Substitutions in a minibinder designed against UPF0178 protein Exig_1155

Target, Exig_1155 from Bacillota: MKIWIDADGCPVVDLTIRLSRGYEVFLVCDTAHQFNRAGATTITIGQGHDAVDFAIVNRMAPGDIVVTQDYGLAALALARKGQAIDQNGRVFTNENIDFLLHTRHVGQEIRRAGGRTKGPKKRTRQEDASFEQSFSRLLTEKTD

Starting binder, 64 residues: SIELERFLEREFPKVGLRGALDKMIDFLFLKLKEEGIKDPEEIKKRFREYRKIFNKFVEKVLNQ

Here is the predicted structure of the unmutated complex.
Amino acid sequence: MKIWIDADGCPVVDLTIRLSRGYEVFLVCDTAHQFNRAGATTITIGQGHDAVDFAIVNRMAPGDIVVTQDYGLAALALARKGQAIDQNGRVFTNENIDFLLHTRHVGQEIRRAGGRTKGPKKRTRQEDASFEQSFSRLLTEKTD
Amino acid sequence: SIELERFLEREFPKVGLRGALDKMIDFLFLKLKEEGIKDPEEIKKRFREYRKIFNKFVEKVLNQ
């Protein structure tokens, strides 16, 4: 089982690495920079539409965990029979992903029409704790 | 359905996997509008059916 982190804008990179002791961890980003972390391998992808999404989905295997806030990447990870979790500890499932994609689609239509959606809330320590709890559960229940 | 599969095959070379996902969602909402479907449970069922077809398409194009 490998851990894939969609690293750009991810507030839980260091936390994920600490929780993933004993697993292969990959940091995937679309920026060329010195993004190195002990305990993880960095894969820097050149610029391009959805290049990070493709890099993860093409390389992952069934049972791998993808850490991402992107519902589209989460849906692709599930299509590969992998697991996906967001930075707040929400586990994406085949049961909940359809609603999340629908909600994202509505938000995109509002922006295309010139409207605005509310921006993301400031991150809290409770969100880190929620991620830690849910992510650690995925690691310990990987056989089922 | 065969119609969605043909659509995905046509669009995938143009837009890639992530674009194909977005196109599948657009296609679904167009069909819901054409058929006049507004029942939330029927929409959920159709979304799941379309995602199953999309997921098989993903495996097809990635497993070569």

The site is mostly helical. Target Phe54, Val57, Gly72, Leu76, Ala79 and Leu101 offer a largely nonpolar surface, adjoined by His102 and His105. The target's charges include an acidic cluster (Asp50, Asp53, Asp70) near Arg104, along with Asp98 and Arg80. The binder meets the site with its second and third helices. All structures and outcomes here are computed predictions, not measurements, and real binding may differ.

Substitutions always refer to the binder. Each round modifies the template, the best design so far, at several positions together, so explanations involving any single residue are inferences.

1. The combination p.Arg18Lys, p.Asp22Phe and p.Leu30Glu, all in helix 2, is favored by the calculation over the starting design. Binder Arg18 forms salt bridges with target Asp53 and Asp70 but lies near the like charge of Arg104. The lysine keeps these bridges, adds target Asp50 and avoids that close approach. Binder Phe22 trades a salt bridge with target Arg104 for packing against Gly72, Leu101 and Arg104, while position 30 has no steady contact before or after. Better charge placement and greater nonpolar burial may both contribute. This design becomes the template.

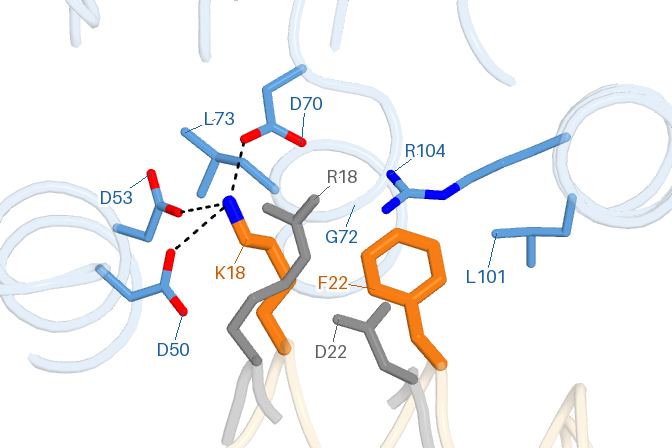
Binder p.Arg18Lys and p.Asp22Phe, with old side chains gray, new ones orange, and target residues including Asp50, Asp53, Asp70, Leu101 and Arg104 blue. Throughout, dashed lines are the polar contacts of just the one model drawn; the text goes by what most predictions agree on, which may be fewer bonds.

2. With p.Val15Tyr and p.Arg51Glu, computed binding goes down sharply. In the template, binder Val15 in helix 1 only grazes target Asp50, whereas binder Arg51 in helix 3 hydrogen-bonds to target Asn94 and pairs with Asp98. The variant cannot be placed reliably, but a glutamate facing that aspartate would plausibly turn attraction into repulsion.

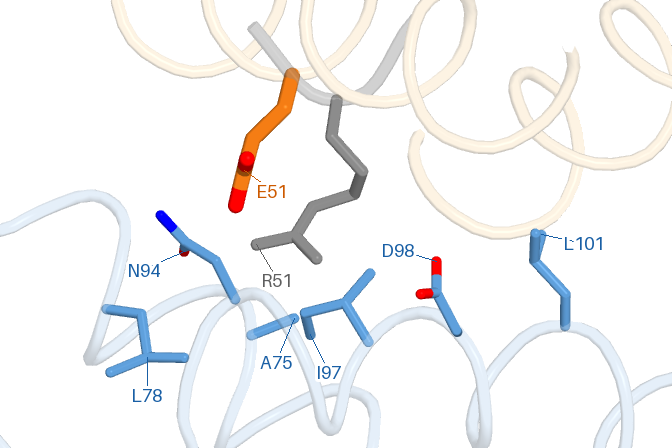
Binder p.Arg51Glu with target Asn94, Ile97 and Asp98.

3. Pairing p.Leu21Ile with p.Arg51Glu is far inferior by the score. Binder Leu21 in helix 2 rests against target Leu101, a fit that a β-branched isoleucine could disturb. No dependable complex emerges to check this. The charge reversal shared with round 2 is a likely cause, though it is not tested alone.

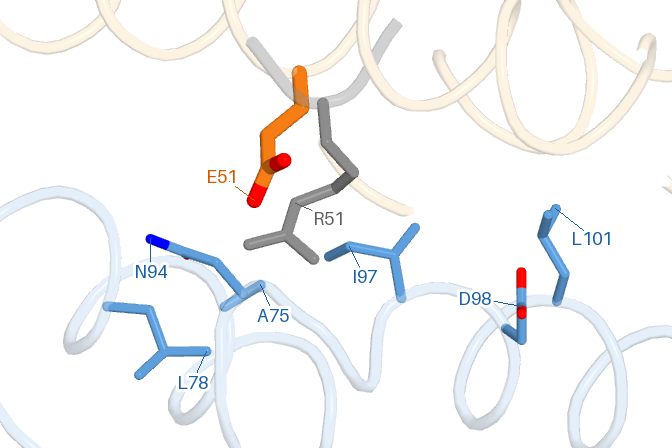
Binder p.Arg51Glu with target Asn94, Asp98 and Leu101.

4. The set p.Ile25Thr, p.Ile43Val and p.Phe54Asn is strongly disfavored by the calculation. Binder Phe54 in helix 3 covers target Leu76, and the smaller, polar asparagine makes no lasting contact. Binder Thr25 retains target Leu101 and adds His102, and position 43 stays off the interface. Despite some gains elsewhere, binder Leu21, Phe29 and Phe47 lose target Leu101, His105 and His102, respectively. Poorer hydrophobic packing is a reasonable explanation.

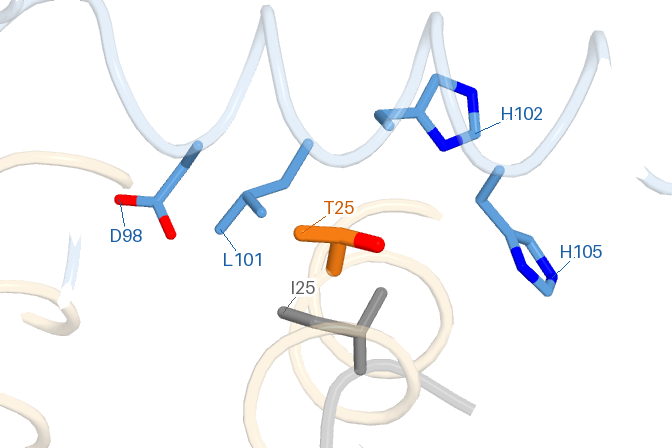
Binder p.Ile25Thr with target Leu101, His102 and His105.

5. Computed binding goes down steeply with p.Leu17Ala, p.Leu21Phe and p.Arg48Phe. In the template, binder Leu17 and Leu21 lie against target Leu76 and Leu101, respectively, and binder Arg48 hardly reaches target Asp98. Alanine may leave a gap and phenylalanine may crowd position 21, but the variant's placement is too uncertain to show either.

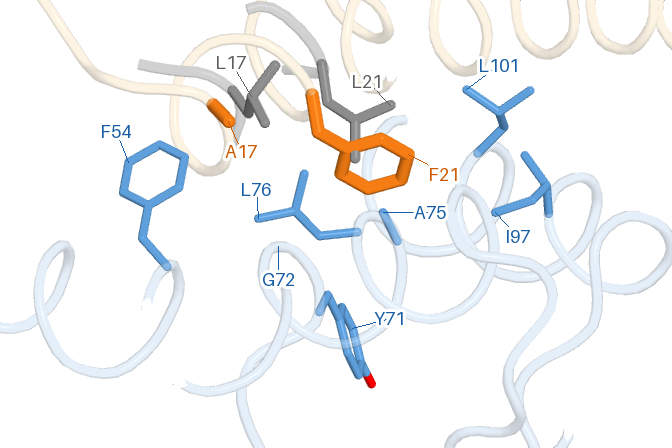
Binder p.Leu21Phe and p.Leu17Ala with target Phe54, Leu76 and Leu101.

6. The design carrying p.Phe12Tyr and p.Asn55Asp is superior by the score. Position 12 in helix 1 has no steady target contact with either ring, and binder Asp55 in helix 3 touches target Ala79 as the asparagine does. The contacts do not explain the gain. Both substitutions enter the template.

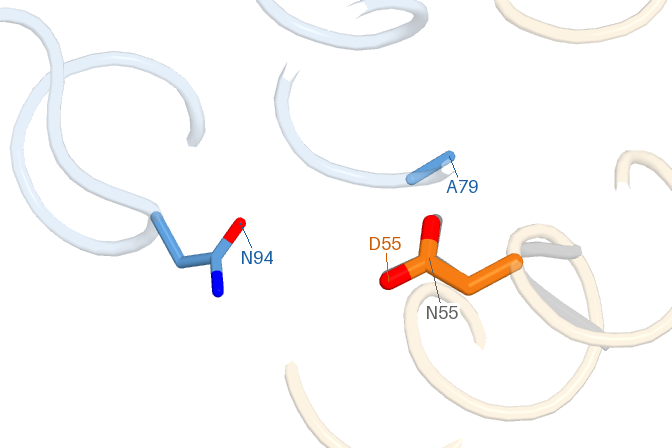
Binder p.Asn55Asp with target Ala79 and Asn94.

7. Together, p.Lys18Gln, p.Arg51Tyr and p.Glu59Leu are heavily disfavored by the calculation. Each removes a charge that pairs with the target: binder Lys18 with the acidic cluster, binder Arg51 with target Asp98, and binder Glu59 with target Arg80. No trustworthy bound arrangement is found, consistent with these salt bridges helping to position the helices.

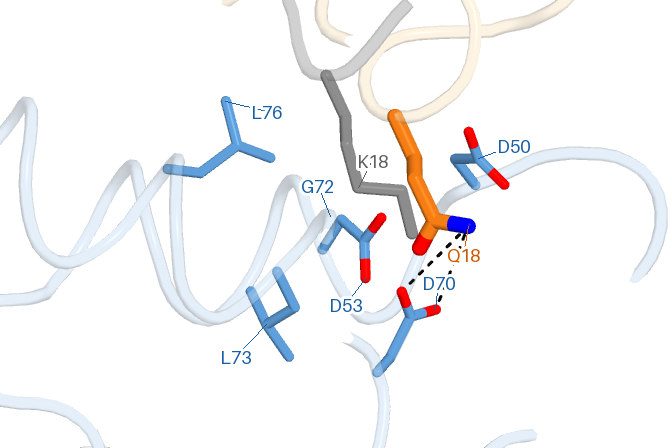
Binder p.Lys18Gln with target Asp50, Asp53 and Asp70.

8. After p.Phe22Asp and p.Glu59Gln, computed binding goes down markedly. Binder Phe22, which in the current template lies against target Tyr71, Leu101 and Arg104, reverts to an aspartate that only pairs with the arginine. Binder Gln59 hydrogen-bonds to the backbone of target Ala79 in place of the salt bridge to Arg80. The new polar contacts apparently do not make up for the lost packing and charge pair.

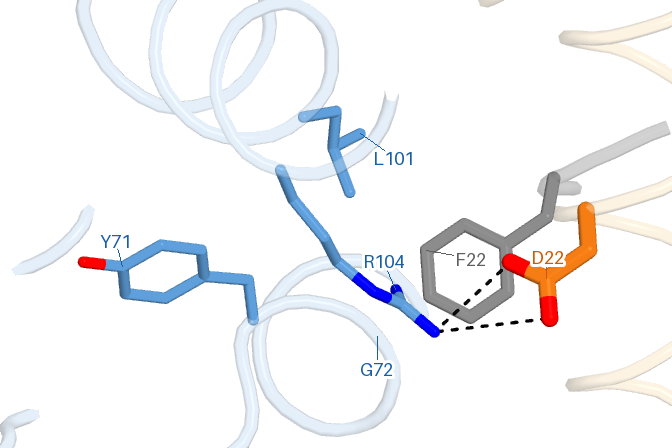
Binder p.Phe22Asp with target Tyr71, Leu101 and Arg104.

9. The substitutions p.Lys18Ile and p.Glu59Asp give a design far inferior by the score. Binder Ile18 touches target Asp53, Gly72, Leu73 and Leu76, but offers the acidic cluster no countercharge. Binder Asp59 keeps its charge yet, being a methylene shorter, only brushes target Ala79 and Arg80. Charge may therefore matter at the first position and reach at the second.

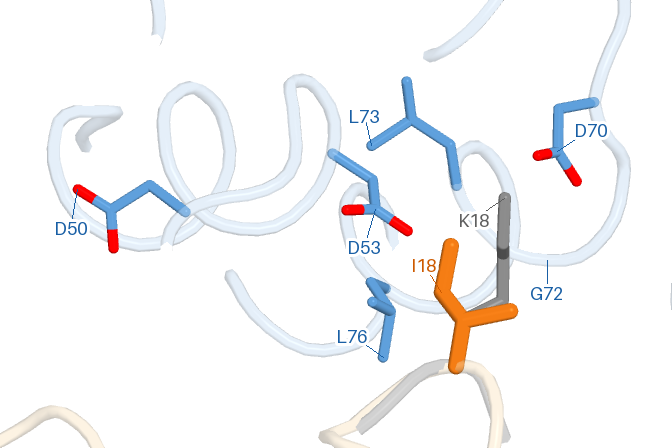
Binder p.Lys18Ile with target Asp53, Gly72, Leu73 and Leu76.

10. The calculation strongly disfavors p.Phe22Asp with p.Phe27Tyr and p.Arg46Lys. The latter two are conservative changes without steady target contacts. Binder Asp22 again exchanges aromatic packing for a salt bridge to target Arg104, and added packing of binder Lys18 against the acidic cluster does not compensate. Taken with round 8, this points to loss of the ring as the probable cost.

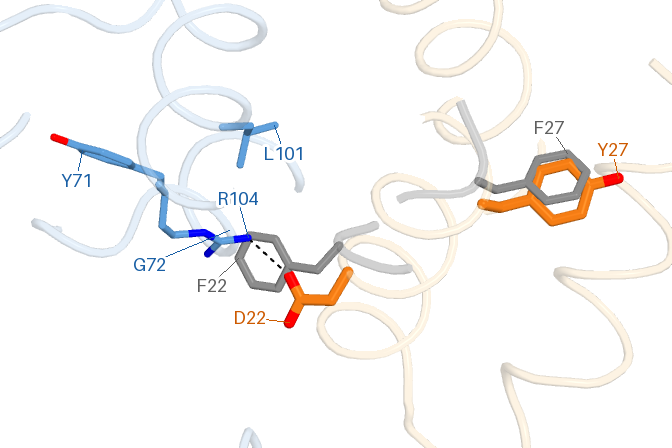
Binder p.Phe22Asp and p.Phe27Tyr with target Tyr71, Leu101 and Arg104.

11. With p.Leu17Phe and p.Leu62Asp, computed binding goes down greatly. Binder Leu62, near the end of helix 3, sits against target Phe54, Val57, Asn58 and Arg80, and binder Leu17 meets target Leu76. The variant has no reliable placement. Burying a carboxylate on the partly nonpolar patch is probably costly even with an arginine nearby, and the larger ring at position 17 may also fit poorly.

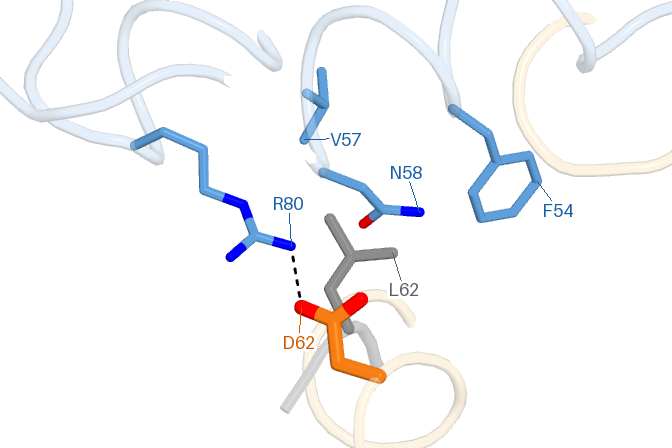
Binder p.Leu62Asp with target Phe54, Val57, Asn58 and Arg80.

12. The pair p.Phe22Pro and p.Phe47Gly is much inferior by the score. It removes the ring at position 22 and the helix 3 ring that contacts target Asp98 and His102, and the resulting complex is uncertain. Proline and glycine both tend to destabilize helices, so the binder's fold may suffer along with its packing.

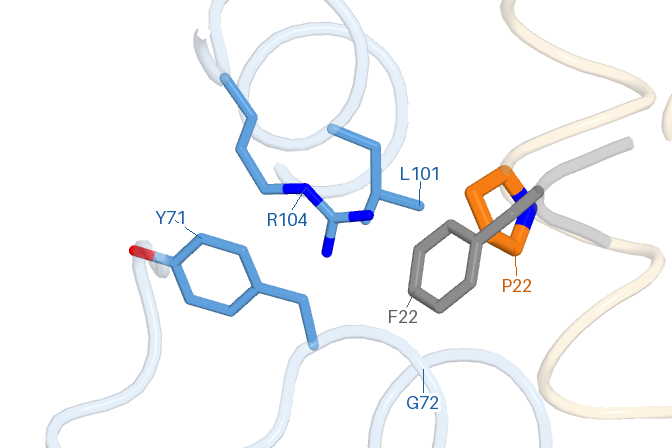
Binder p.Phe22Pro with target Tyr71, Leu101 and Arg104.

13. Combining p.Lys18His, p.Asp26Tyr and p.Val58Asn is strongly disfavored by the calculation. Histidine is shorter than lysine and mostly neutral, making it a doubtful partner for the acidic cluster. The hydrogen bond from binder Asp26 to target His105 and the nonpolar contact of binder Val58 with target Ala79 are also at risk. The model is too unsure of the complex to show what replaces them.

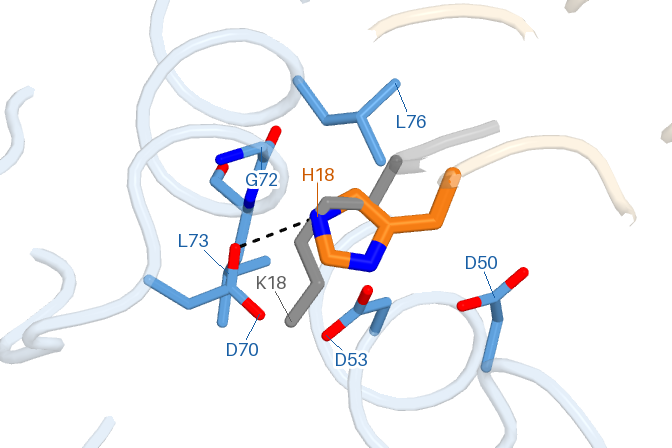
Binder p.Lys18His with target Asp50, Asp53 and Asp70.

14. For p.Phe29Val with p.Arg51Phe, computed binding goes down substantially. Binder Phe51 loses the arginine's bonds to target Asn94 and Asp98 and finds no steady contact in return. In helix 2, the smaller Val29 keeps target His105 but loses His102, and binder Leu21 parts from target Leu101. Simply removing the polar bonds at position 51, without reversing the charge, may be harmful, although reduced packing could contribute.

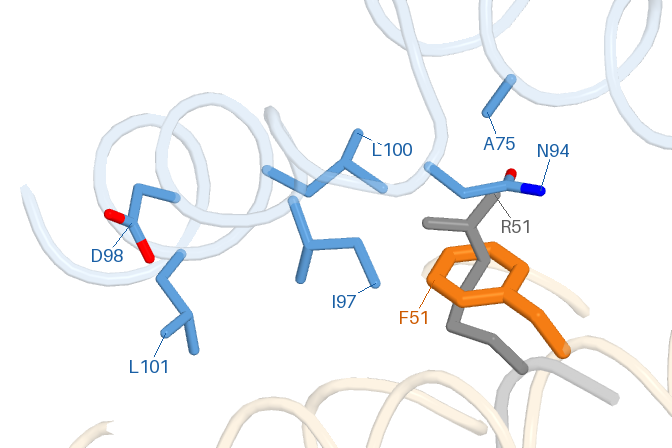
Binder p.Arg51Phe with target Asn94, Ile97 and Asp98.

15. A design with p.Lys18Tyr, p.Asp26Leu and p.Asn63Asp is far inferior by the score. Tyrosine brings a bulky, uncharged ring to the acidic cluster, and leucine cannot reproduce the side-chain hydrogen bond to target His105. Binder Asn63 only skims target Arg80, so its replacement seems the least likely cause, though no credible bound structure is available to confirm this.

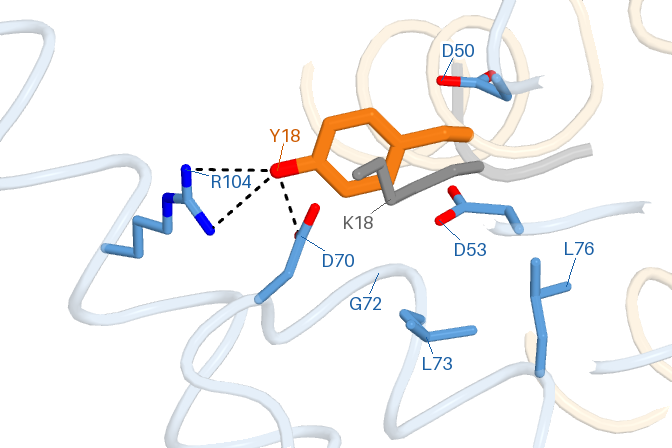
Binder p.Lys18Tyr with target Asp50, Asp53, Asp70 and Arg104.

16. With p.Ile25Val and p.Phe47Met, computed binding goes up. Binder Val25 in helix 2 keeps target Leu101 and adds His105, while binder Met47 keeps target Asp98 and His102 and adds Leu101. Both positions stay nonpolar, and a smaller valine together with a flexible methionine may settle more closely against this target helix. Both substitutions join the template.

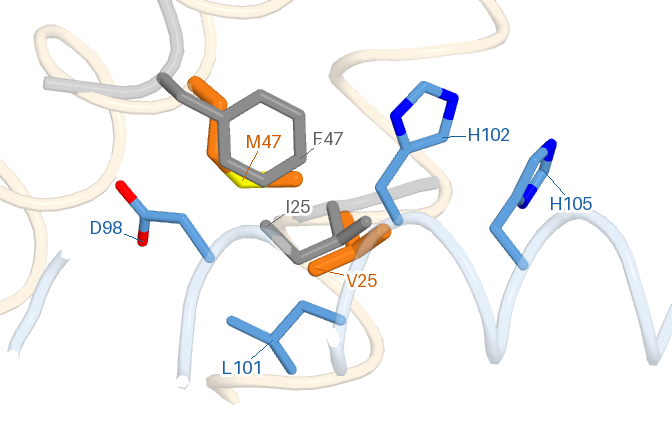
Binder p.Phe47Met and p.Ile25Val with target Asp98, Leu101, His102 and His105.

17. The substitutions p.Lys18Ser and p.Phe22Asp are greatly disfavored by the calculation. Binder Ser18 offers only a hydrogen bond to target Asp53 in place of the lysine's salt bridges, and binder Asp22 again pairs with target Arg104 at the expense of ring packing. Binder Met47 also loses target Leu101 and His102, suggesting that the disturbance spreads across the interface. The template is unchanged.

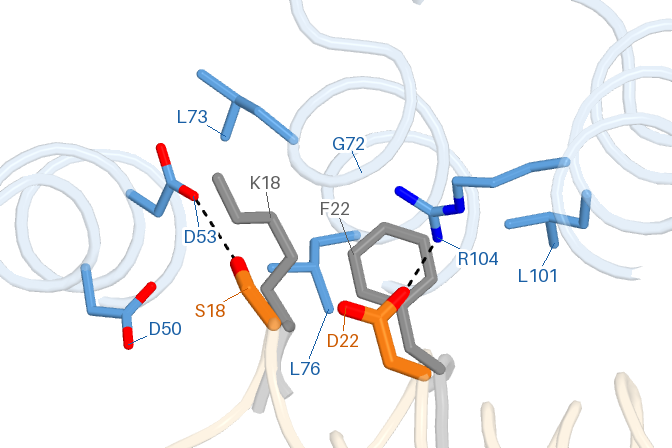
Binder p.Lys18Ser and p.Phe22Asp with target Asp50, Asp53, Leu101 and Arg104.

The best design is that of round 16, which is far superior to the start by the score and has a confidently predicted interface. It carries p.Phe12Tyr, p.Arg18Lys, p.Asp22Phe, p.Ile25Val, p.Leu30Glu, p.Phe47Met and p.Asn55Asp.

Final binder: SIELERFLEREYPKVGLKGALFKMVDFLFEKLKEEGIKDPEEIKKRMREYRKIFDKFVEKVLNQ

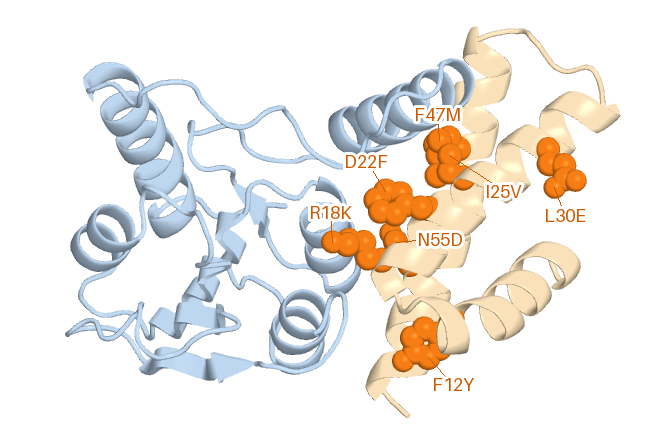
The whole final complex, with the target pale blue, the binder pale orange and side chains that differ from the start as orange spheres.

Against this target, the predictions favor broad nonpolar packing combined with matched charges. On binder helix 2, Leu17 covers target Phe54 and Leu76, while binder Leu21, Phe22, Val25 and Phe29, joined by Met47 from helix 3, cover the target helix around Leu101 and His105. Binder Phe54, Val58 and Leu62 extend the packing to target Leu76, Ala79 and Val57, respectively. The favored binder charges are lysine at 18 for the acidic cluster, arginine at 51 for target Asn94 and Asp98, and glutamate at 59, long enough to reach target Arg80.

Although no substitution is tested alone, the predictions argue against uncharged residues at binder position 18, acidic or aromatic residues at 51, polar replacements at 54 and 62, and proline or glycine within the contacting helices. At position 22 they consistently favor designs with phenylalanine over those with aspartate, even though the aspartate forms a salt bridge.